# Side-chain swaps in a minibinder against phloem filament protein

How do you grip a surface where prolines, aromatic rings and acidic side chains sit close together, spread over loops, strands and a helix? This site on the phloem filament protein of Benincaseae asks a binder to cover nonpolar groups without stranding polar ones away from water.

Target sequence: MSSLPSICSKRWIKFPNVLIPCLQAIAEHGIEEFKKKHEVSLIYKNVVEGWYKELDDHGNTIRYRLHIQAYDCIRRLLKFEAVLLQQHAQNNEKSTITLESFEQIISYL

Starting binder, 89 residues: QETAEEKAKEAKIEKIYQKYMKKFIKHMQKKAKKVKGGKDDPKFEKLKKQEWKDFRAFQKVYQELVEKKESPEKAEKKFKKELKKIMKQ

Structure prediction before any mutation:
Amino acid sequence: MSSLPSICSKRWIKFPNVLIPCLQAIAEHGIEEFKKKHEVSLIYKNVVEGWYKELDDHGNTIRYRLHIQAYDCIRRLLKFEAVLLQQHAQNNEKSTITLESFEQIISYL
Amino acid sequence: QETAEEKAKEAKIEKIYQKYMKKFIKHMQKKAKKVKGGKDDPKFEKLKKQEWKDFRAFQKVYQELVEKKESPEKAEKKFKKELKKIMKQ
Repeated sequence: MSSLPSICSKRWIKFPNVLIPCLQAIAEHGIEEFKKKHEVSLIYKNVVEGWYKELDDHGNTIRYRLHIQAYDCIRRLLKFEAVLLQQHAQNNEKSTITLESFEQIISYL
Repeated sequence: QETAEEKAKEAKIEKIYQKYMKKFIKHMQKKAKKVKGGKDDPKFEKLKKQEWKDFRAFQKVYQELVEKKESPEKAEKKFKKELKKIMKQ
């Protein structure tokens, strides 16, 4: 067992459906954070697929891995992988969402 | 080791799970549209937290049904009951 084990999950669990409203909101947040940090124009379209890890037993800390489609400034449809961490403080109703990584997925034919 | 019959049973349970998950999502989309301030509305944060709890409840039902190798008929009843409970909240 490592010094900082993730006791709650050993694997990513795939979302059975990505149209869940809270998942859509998290994906949009990831796009907006990336846009702000890098001063780029992206228009969120949808989540194509996603996975989650629950890092506790109460749903207070959840890591998401999302494949997100967005349009760039010249209307090319791009695909990205975003990893986001959602955390609730104890007794705090508002979550914090941290964008941990955001990388374009490049498909070759 | 799982047999072909056990895999087929699990596949049927998964199909039923997907059916009720679609109904759950439609319910949650309806509730999200009623939040007038959108994502900036404090009610939206509360809705997201409740939605996650309800999603976890579905995951637990699915996991238990698969682990206990329950019939598809029992799976239908359990998912229907869970959705009914969620919709009364």

Every structure and outcome here is computed from a predicted interface, not measured. Each mutant is made from, and compared with, the current lead, which begins as the starting binder. Residues belong to the binder unless marked as the target's.

## R to D at position 56

Modelled with the target, this mutant appears to be a much weaker binder. R56, on helix 2, lies against target E54 and forms a salt bridge with it. With aspartate, the model finds no reliable binding arrangement, plausibly because an attractive charge pair becomes a repulsive one.

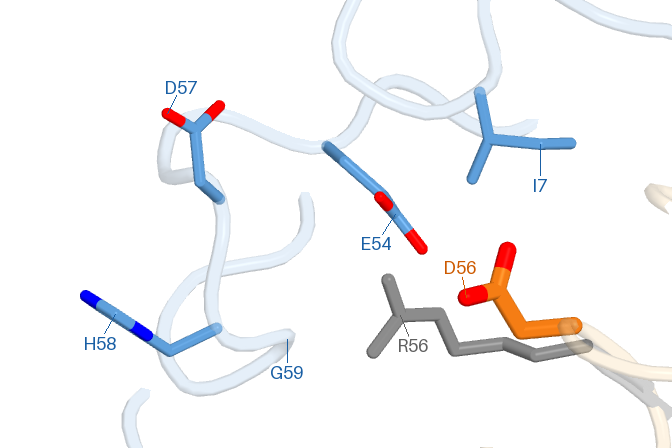
R to D at position 56 near target E54 and D57, with the old side chain gray, the new one orange and target residues blue. These views use one predicted model apiece and draw its polar contacts as dashes; some don't hold up in repeat predictions, and the text doesn't count them.

## E to H at position 45

With this swap, predicted affinity falls. E45, on helix 2, only grazes target S95, yet the histidine mutant cannot be placed with confidence. So light a contact does not explain the loss.

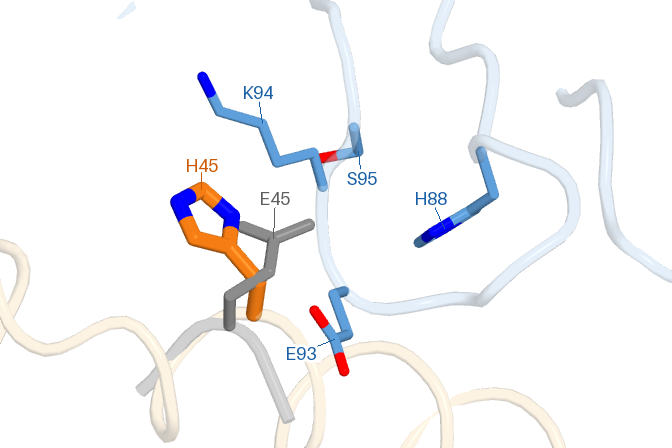
E to H at position 45, with target H88, K94 and S95.

## F to Y at position 44 and K to M at position 48

Predicted binding improves, and this mutant becomes the current lead. On helix 2, F44 rests on target A25, whereas Y44 just brushes target P21. M48 keeps lysine's contact with target C22 and adds P21, while neighboring K49 picks up target H88. An uncharged, flexible methionine probably suits this nonpolar patch, though neither swap is tested alone.

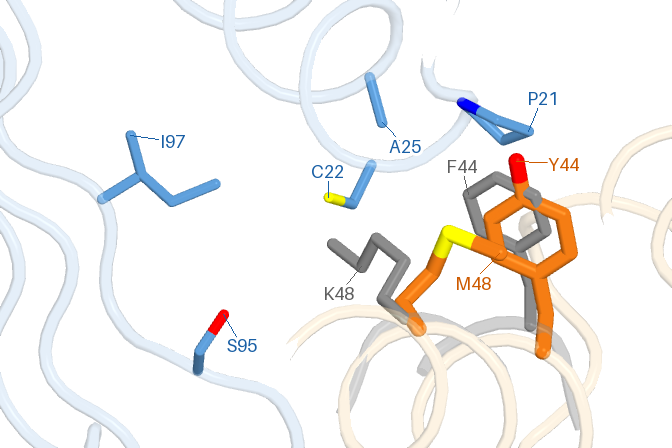
K to M at position 48 and F to Y at position 44, with target P21, C22 and A25.

## Q to I at position 18

Expected affinity is far below the current lead's. Q18, on helix 1, skims target P16, while isoleucine makes no lasting contact. Losing an amide that can hydrogen-bond may matter, but these contacts hardly account for so large a drop.

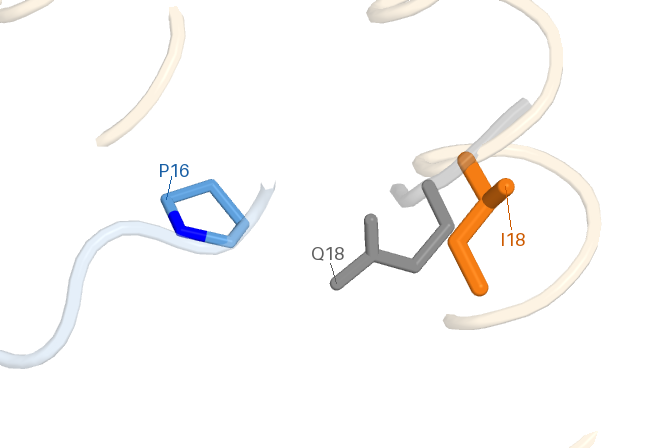
Q to I at position 18, with target P16.

## Y to W at position 17 and M to L at position 28

In the modelled complex, this mutant looks like a weaker binder. Both helix 1 positions keep their partners, target P16 and P21 respectively. Target P21 also gains binder A32 and loses Q29, suggesting a shifted fit without revealing which swap is costly.

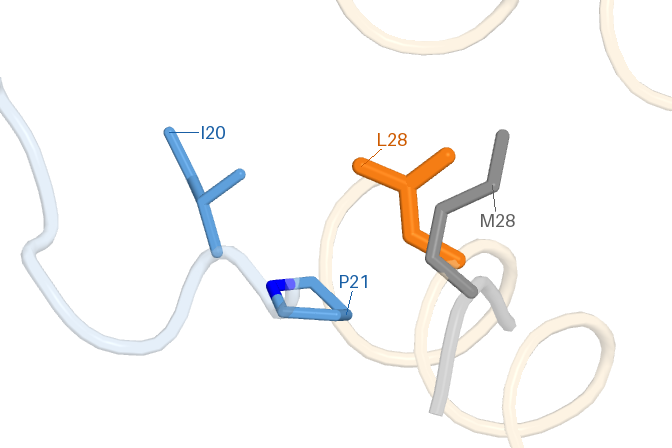
M to L at position 28, with target I20 and P21.

## M to W at position 28 and Q to L at position 59

With both swaps in, computed affinity falls sharply. M28 sits on target P21, and Q59, on helix 2, lightly meets target I13 and Y52. The mutant has no dependable placement. Tryptophan may be too bulky beside the proline, but the leucine could also contribute.

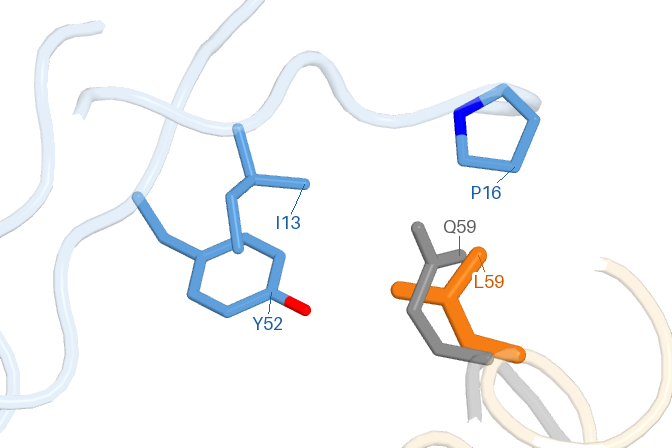
Q to L at position 59, with target I13, P16 and Y52.

## W to V at position 52

Binding is predicted to be badly impaired. W52, on helix 2, nestles among target F15, Y52, E54, I62 and Y64, and hydrogen-bonds to E54. The valine complex is uncertain, presumably because a small branched side chain can neither span this largely aromatic patch nor donate that bond.

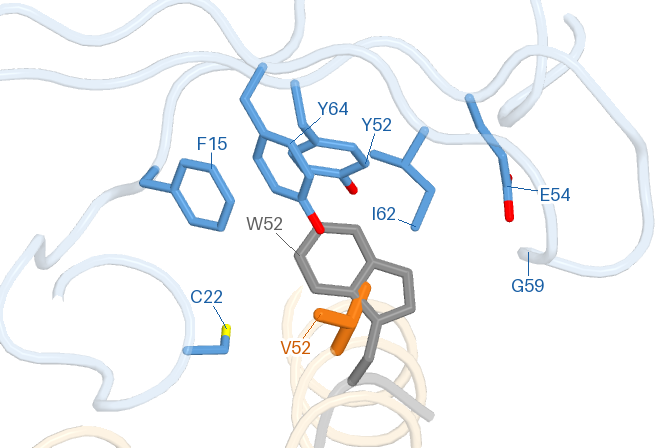
W to V at position 52, with target F15, Y52, I62 and Y64.

## I to W at position 25 and E to L at position 51

Against the current lead, modelled affinity is greatly diminished. I25, on helix 1, fits against target N17, L19 and I20. E51, on helix 2, covers target I20, P21 and C22 and hydrogen-bonds to the C22 backbone. No convincing complex emerges for the mutant. Crowding by tryptophan and leucine's inability to make that bond are both plausible causes.

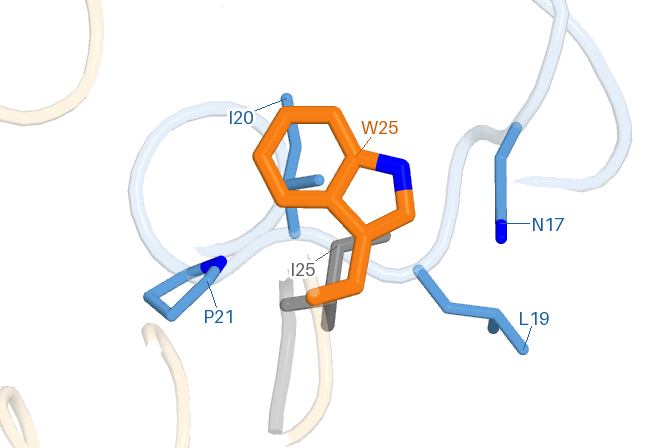
I to W at position 25, with target N17, L19 and I20.

## M to I at position 48 and K to H at position 49

This mutant models as a much weaker binder. I48 keeps target P21 and C22 and adds A25. K49 lies on target H88 and hydrogen-bonds to target N92 and the A89 backbone, whereas H49 touches and bonds to H88 alone. Elsewhere, M21 leaves target P16 and W52 loses its bond to target E54. The stiffer side chains may disturb the wider fit.

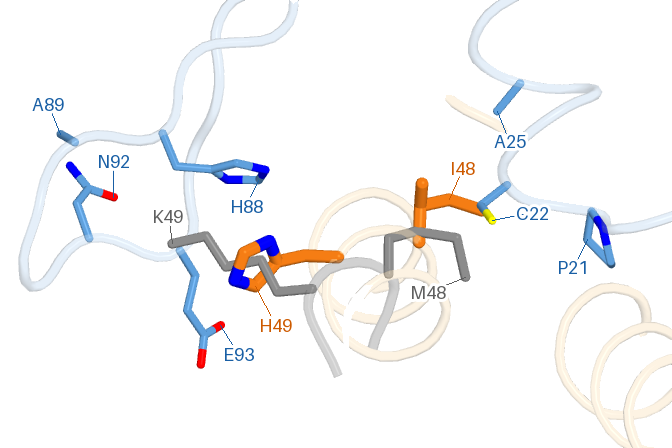
K to H at position 49 and M to I at position 48, with target C22, A25, H88 and N92.

## E to N at position 51 and K to A at position 88

With these swaps, predicted affinity rises substantially, and both carry forward. N51 gives up target I20 but retains P21, C22 and the backbone hydrogen bond. M21 now reaches target I20, and M48 target A25. Meanwhile, Q29 loses target P21, and W52 loses target Y64 and its bond to E54.

A neutral amide likely costs less to bury than a carboxylate. Position 88, on helix 3, has no persistent target contact before or after, though its share of the gain cannot be separated.

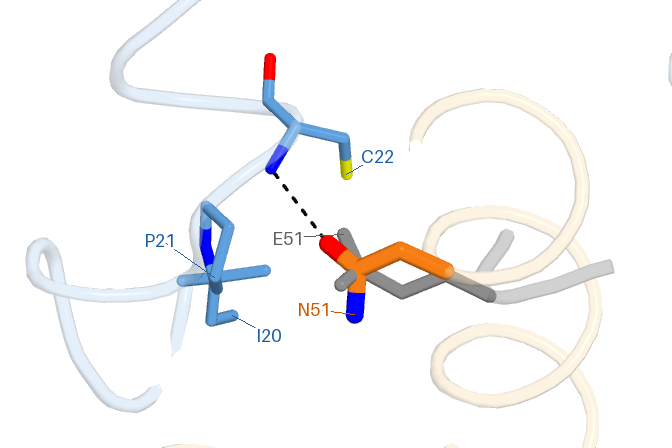
E to N at position 51, with target I20, P21 and C22.

## K to S at position 49

Computed binding improves, making this the current lead. Lysine leans on target H88, while serine scarcely reaches H88 or N92. The gains lie farther along helix 2: W52 hydrogen-bonds to the backbone of target G59, and R56 settles against target H58 and G59. A smaller residue may let the helix sit better against that loop.

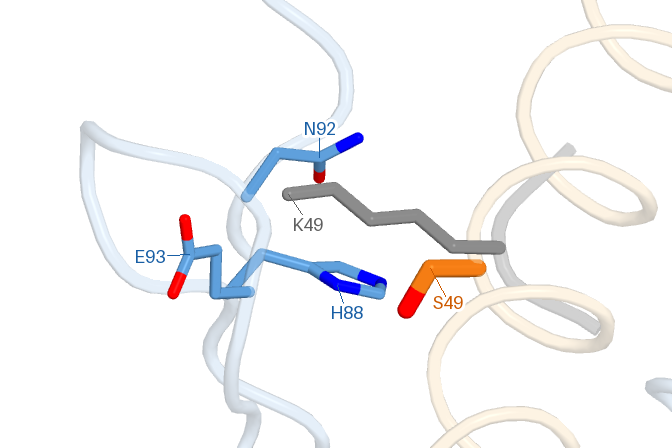
K to S at position 49, with target H88, N92 and E93.

## M to R at position 48

Expected affinity drops far below the current lead's. M48 covers target P21, C22 and A25, and arginine leaves the binder without a trustworthy placement. Charge is probably unwelcome here, consistent with the earlier gain in the mutant that replaces lysine.

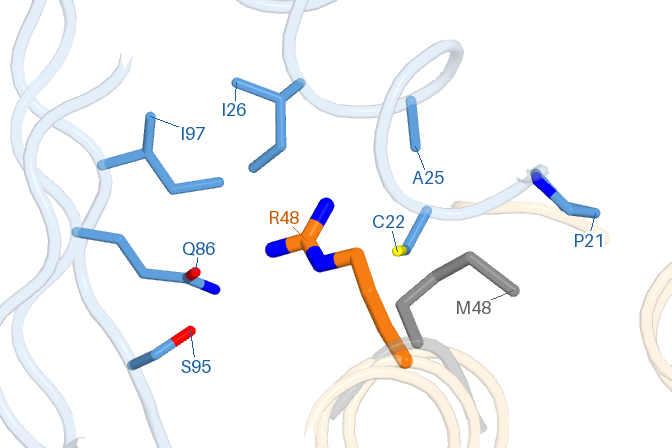
M to R at position 48, with target P21, C22 and A25.

## N to G at position 51 and R to E at position 56

In the model, this is a far weaker binder. G51 loses the backbone bond and only grazes target C22. R56 pairs with target E54 and bonds to the D57 backbone, whereas E56 puts like charges together. W52 regains target Y64 but loses E54 and its G59 bond. Repulsion, lost bonds and glycine's poor helix propensity could all contribute.

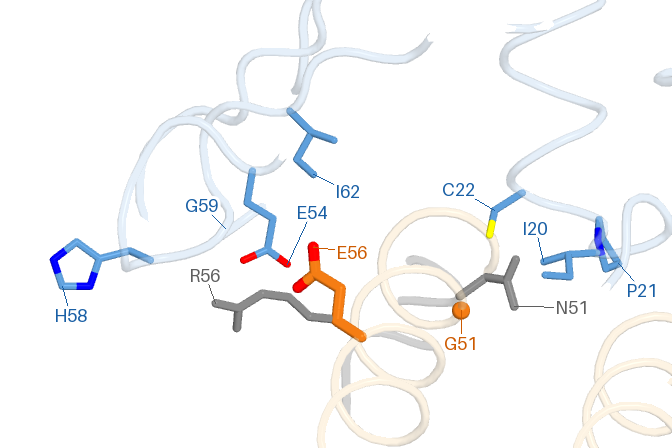
R to E at position 56 and N to G at position 51, with target C22 and E54.

## Y to T at position 17 and R to M at position 56

With this pair introduced, predicted affinity falls steeply. The swaps remove the ring on target P16 and the charge facing target E54, and the model cannot settle on a complex. Methionine's length probably cannot substitute for a salt bridge, although threonine may share the blame.

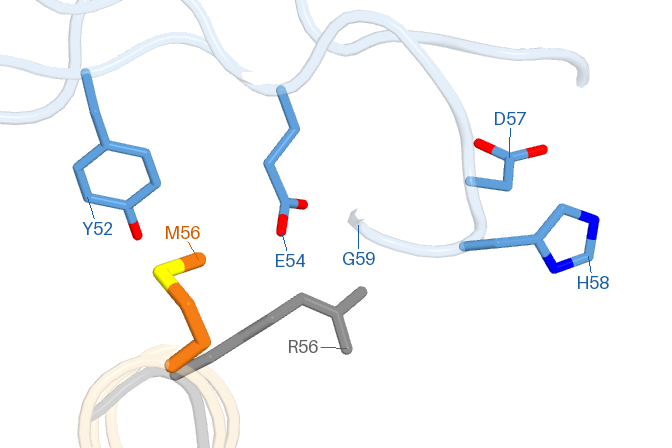
R to M at position 56, with target E54, D57 and H58.

## Y to V at position 17

Modelled binding is impaired. Valine does not maintain tyrosine's contact with target P16, and M21 loses that proline too. Aromatic faces stack well on proline rings, and valine is likely too short to stand in.

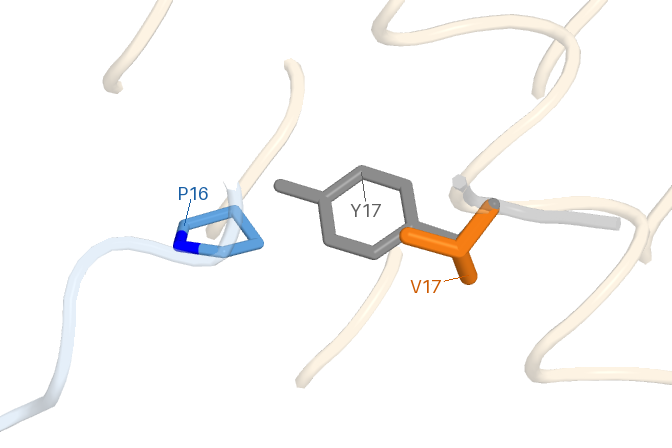
Y to V at position 17, with target P16.

## Q to F at position 63

Predicted affinity roughly matches that of the current lead, which stays in place. Q63, on helix 2, brushes target I13 and Y52. Phenylalanine rests on I13, while Q59 gains contact with target P16 and a hydrogen bond to target Y52. These extra contacts bring no clear benefit.

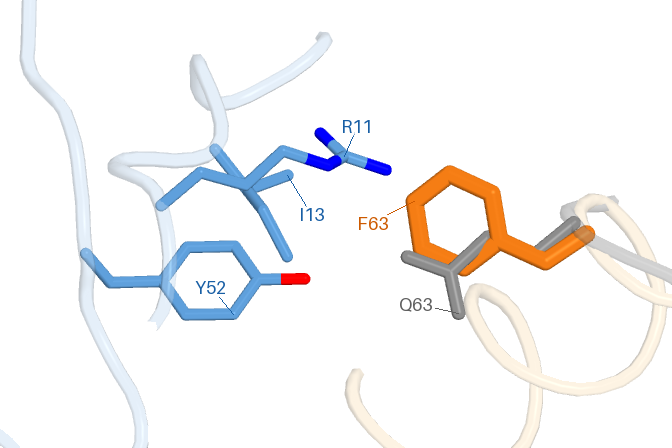
Q to F at position 63, with target R11, I13 and Y52.

## I to W at position 25 and W to Y at position 52

Modelled in complex, this mutant seems a much weaker binder. The swaps alter both the fit against target N17, L19 and I20 and the ring that spans the aromatic patch and bonds to target G59. No reliable arrangement results. Both mutants carrying W25 fare badly, but each includes another interface swap, so crowding remains an inference.

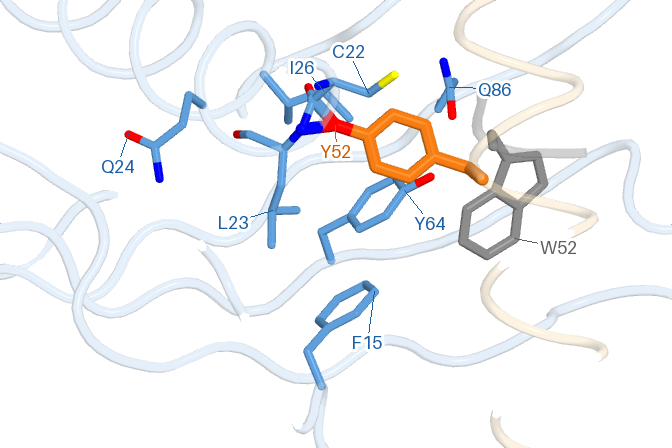
W to Y at position 52, with target F15, C22 and Y64.

## K to L at position 9

With leucine introduced, computed affinity holds about steady, and the swap is not kept. Neither side chain at this helix 1 position consistently meets the target, which probably explains the indifference.

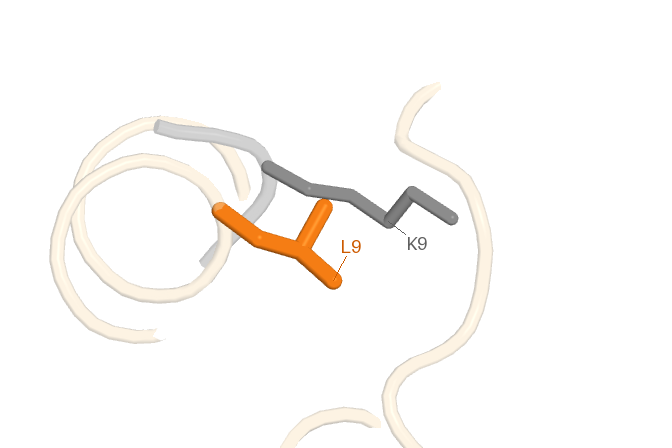
K to L at position 9, with no target residue close enough to draw.

## What this target wants from a binder

The best design carries F to Y at position 44, K to M at 48, K to S at 49, E to N at 51 and K to A at 88. It is predicted to bind far better than the start, with a confidently modelled interface.

Final sequence: QETAEEKAKEAKIEKIYQKYMKKFIKHMQKKAKKVKGGKDDPKYEKLMSQNWKDFRAFQKVYQELVEKKESPEKAEKKFKKELKKIMAQ

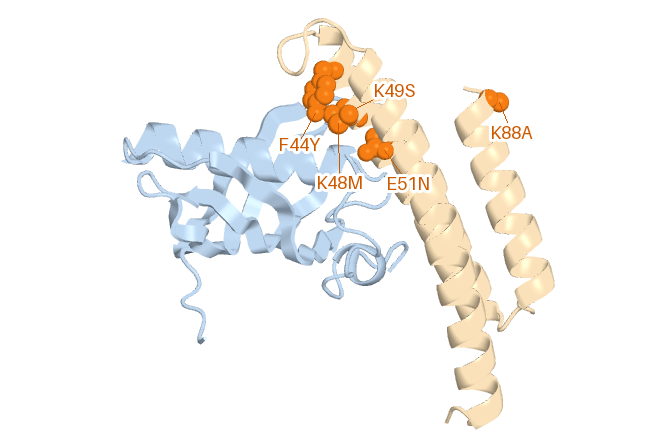
The final complex, with the target pale blue, the binder pale orange and side chains that differ from the start as orange spheres.

On helix 2, the predictions favor large aromatics, W52 and F55, over target F15 and Y52. They also favor flexible, nonpolar M48 across target P21, C22 and A25, with a small residue at 49. On helix 1, they favor a tyrosine ring at 17 against target P16, while hydrophobic M21, I25 and M28 line the target stretch from P16 to P21.

The favored polar residues have specific partners. N51 bonds to the backbone of target C22, and positively charged R56 pairs with target E54. In the final model, K39 also forms a salt bridge with target E28, and Q18 and E45 bond to the backbones of target P16 and S95, which may be why replacing those two is costly.

The predictions argue against an acid at 56, a charge at 48, and small replacements at 17 or 52. More tentatively, since the evidence comes from paired swaps, they discourage tryptophan at 25 or 28.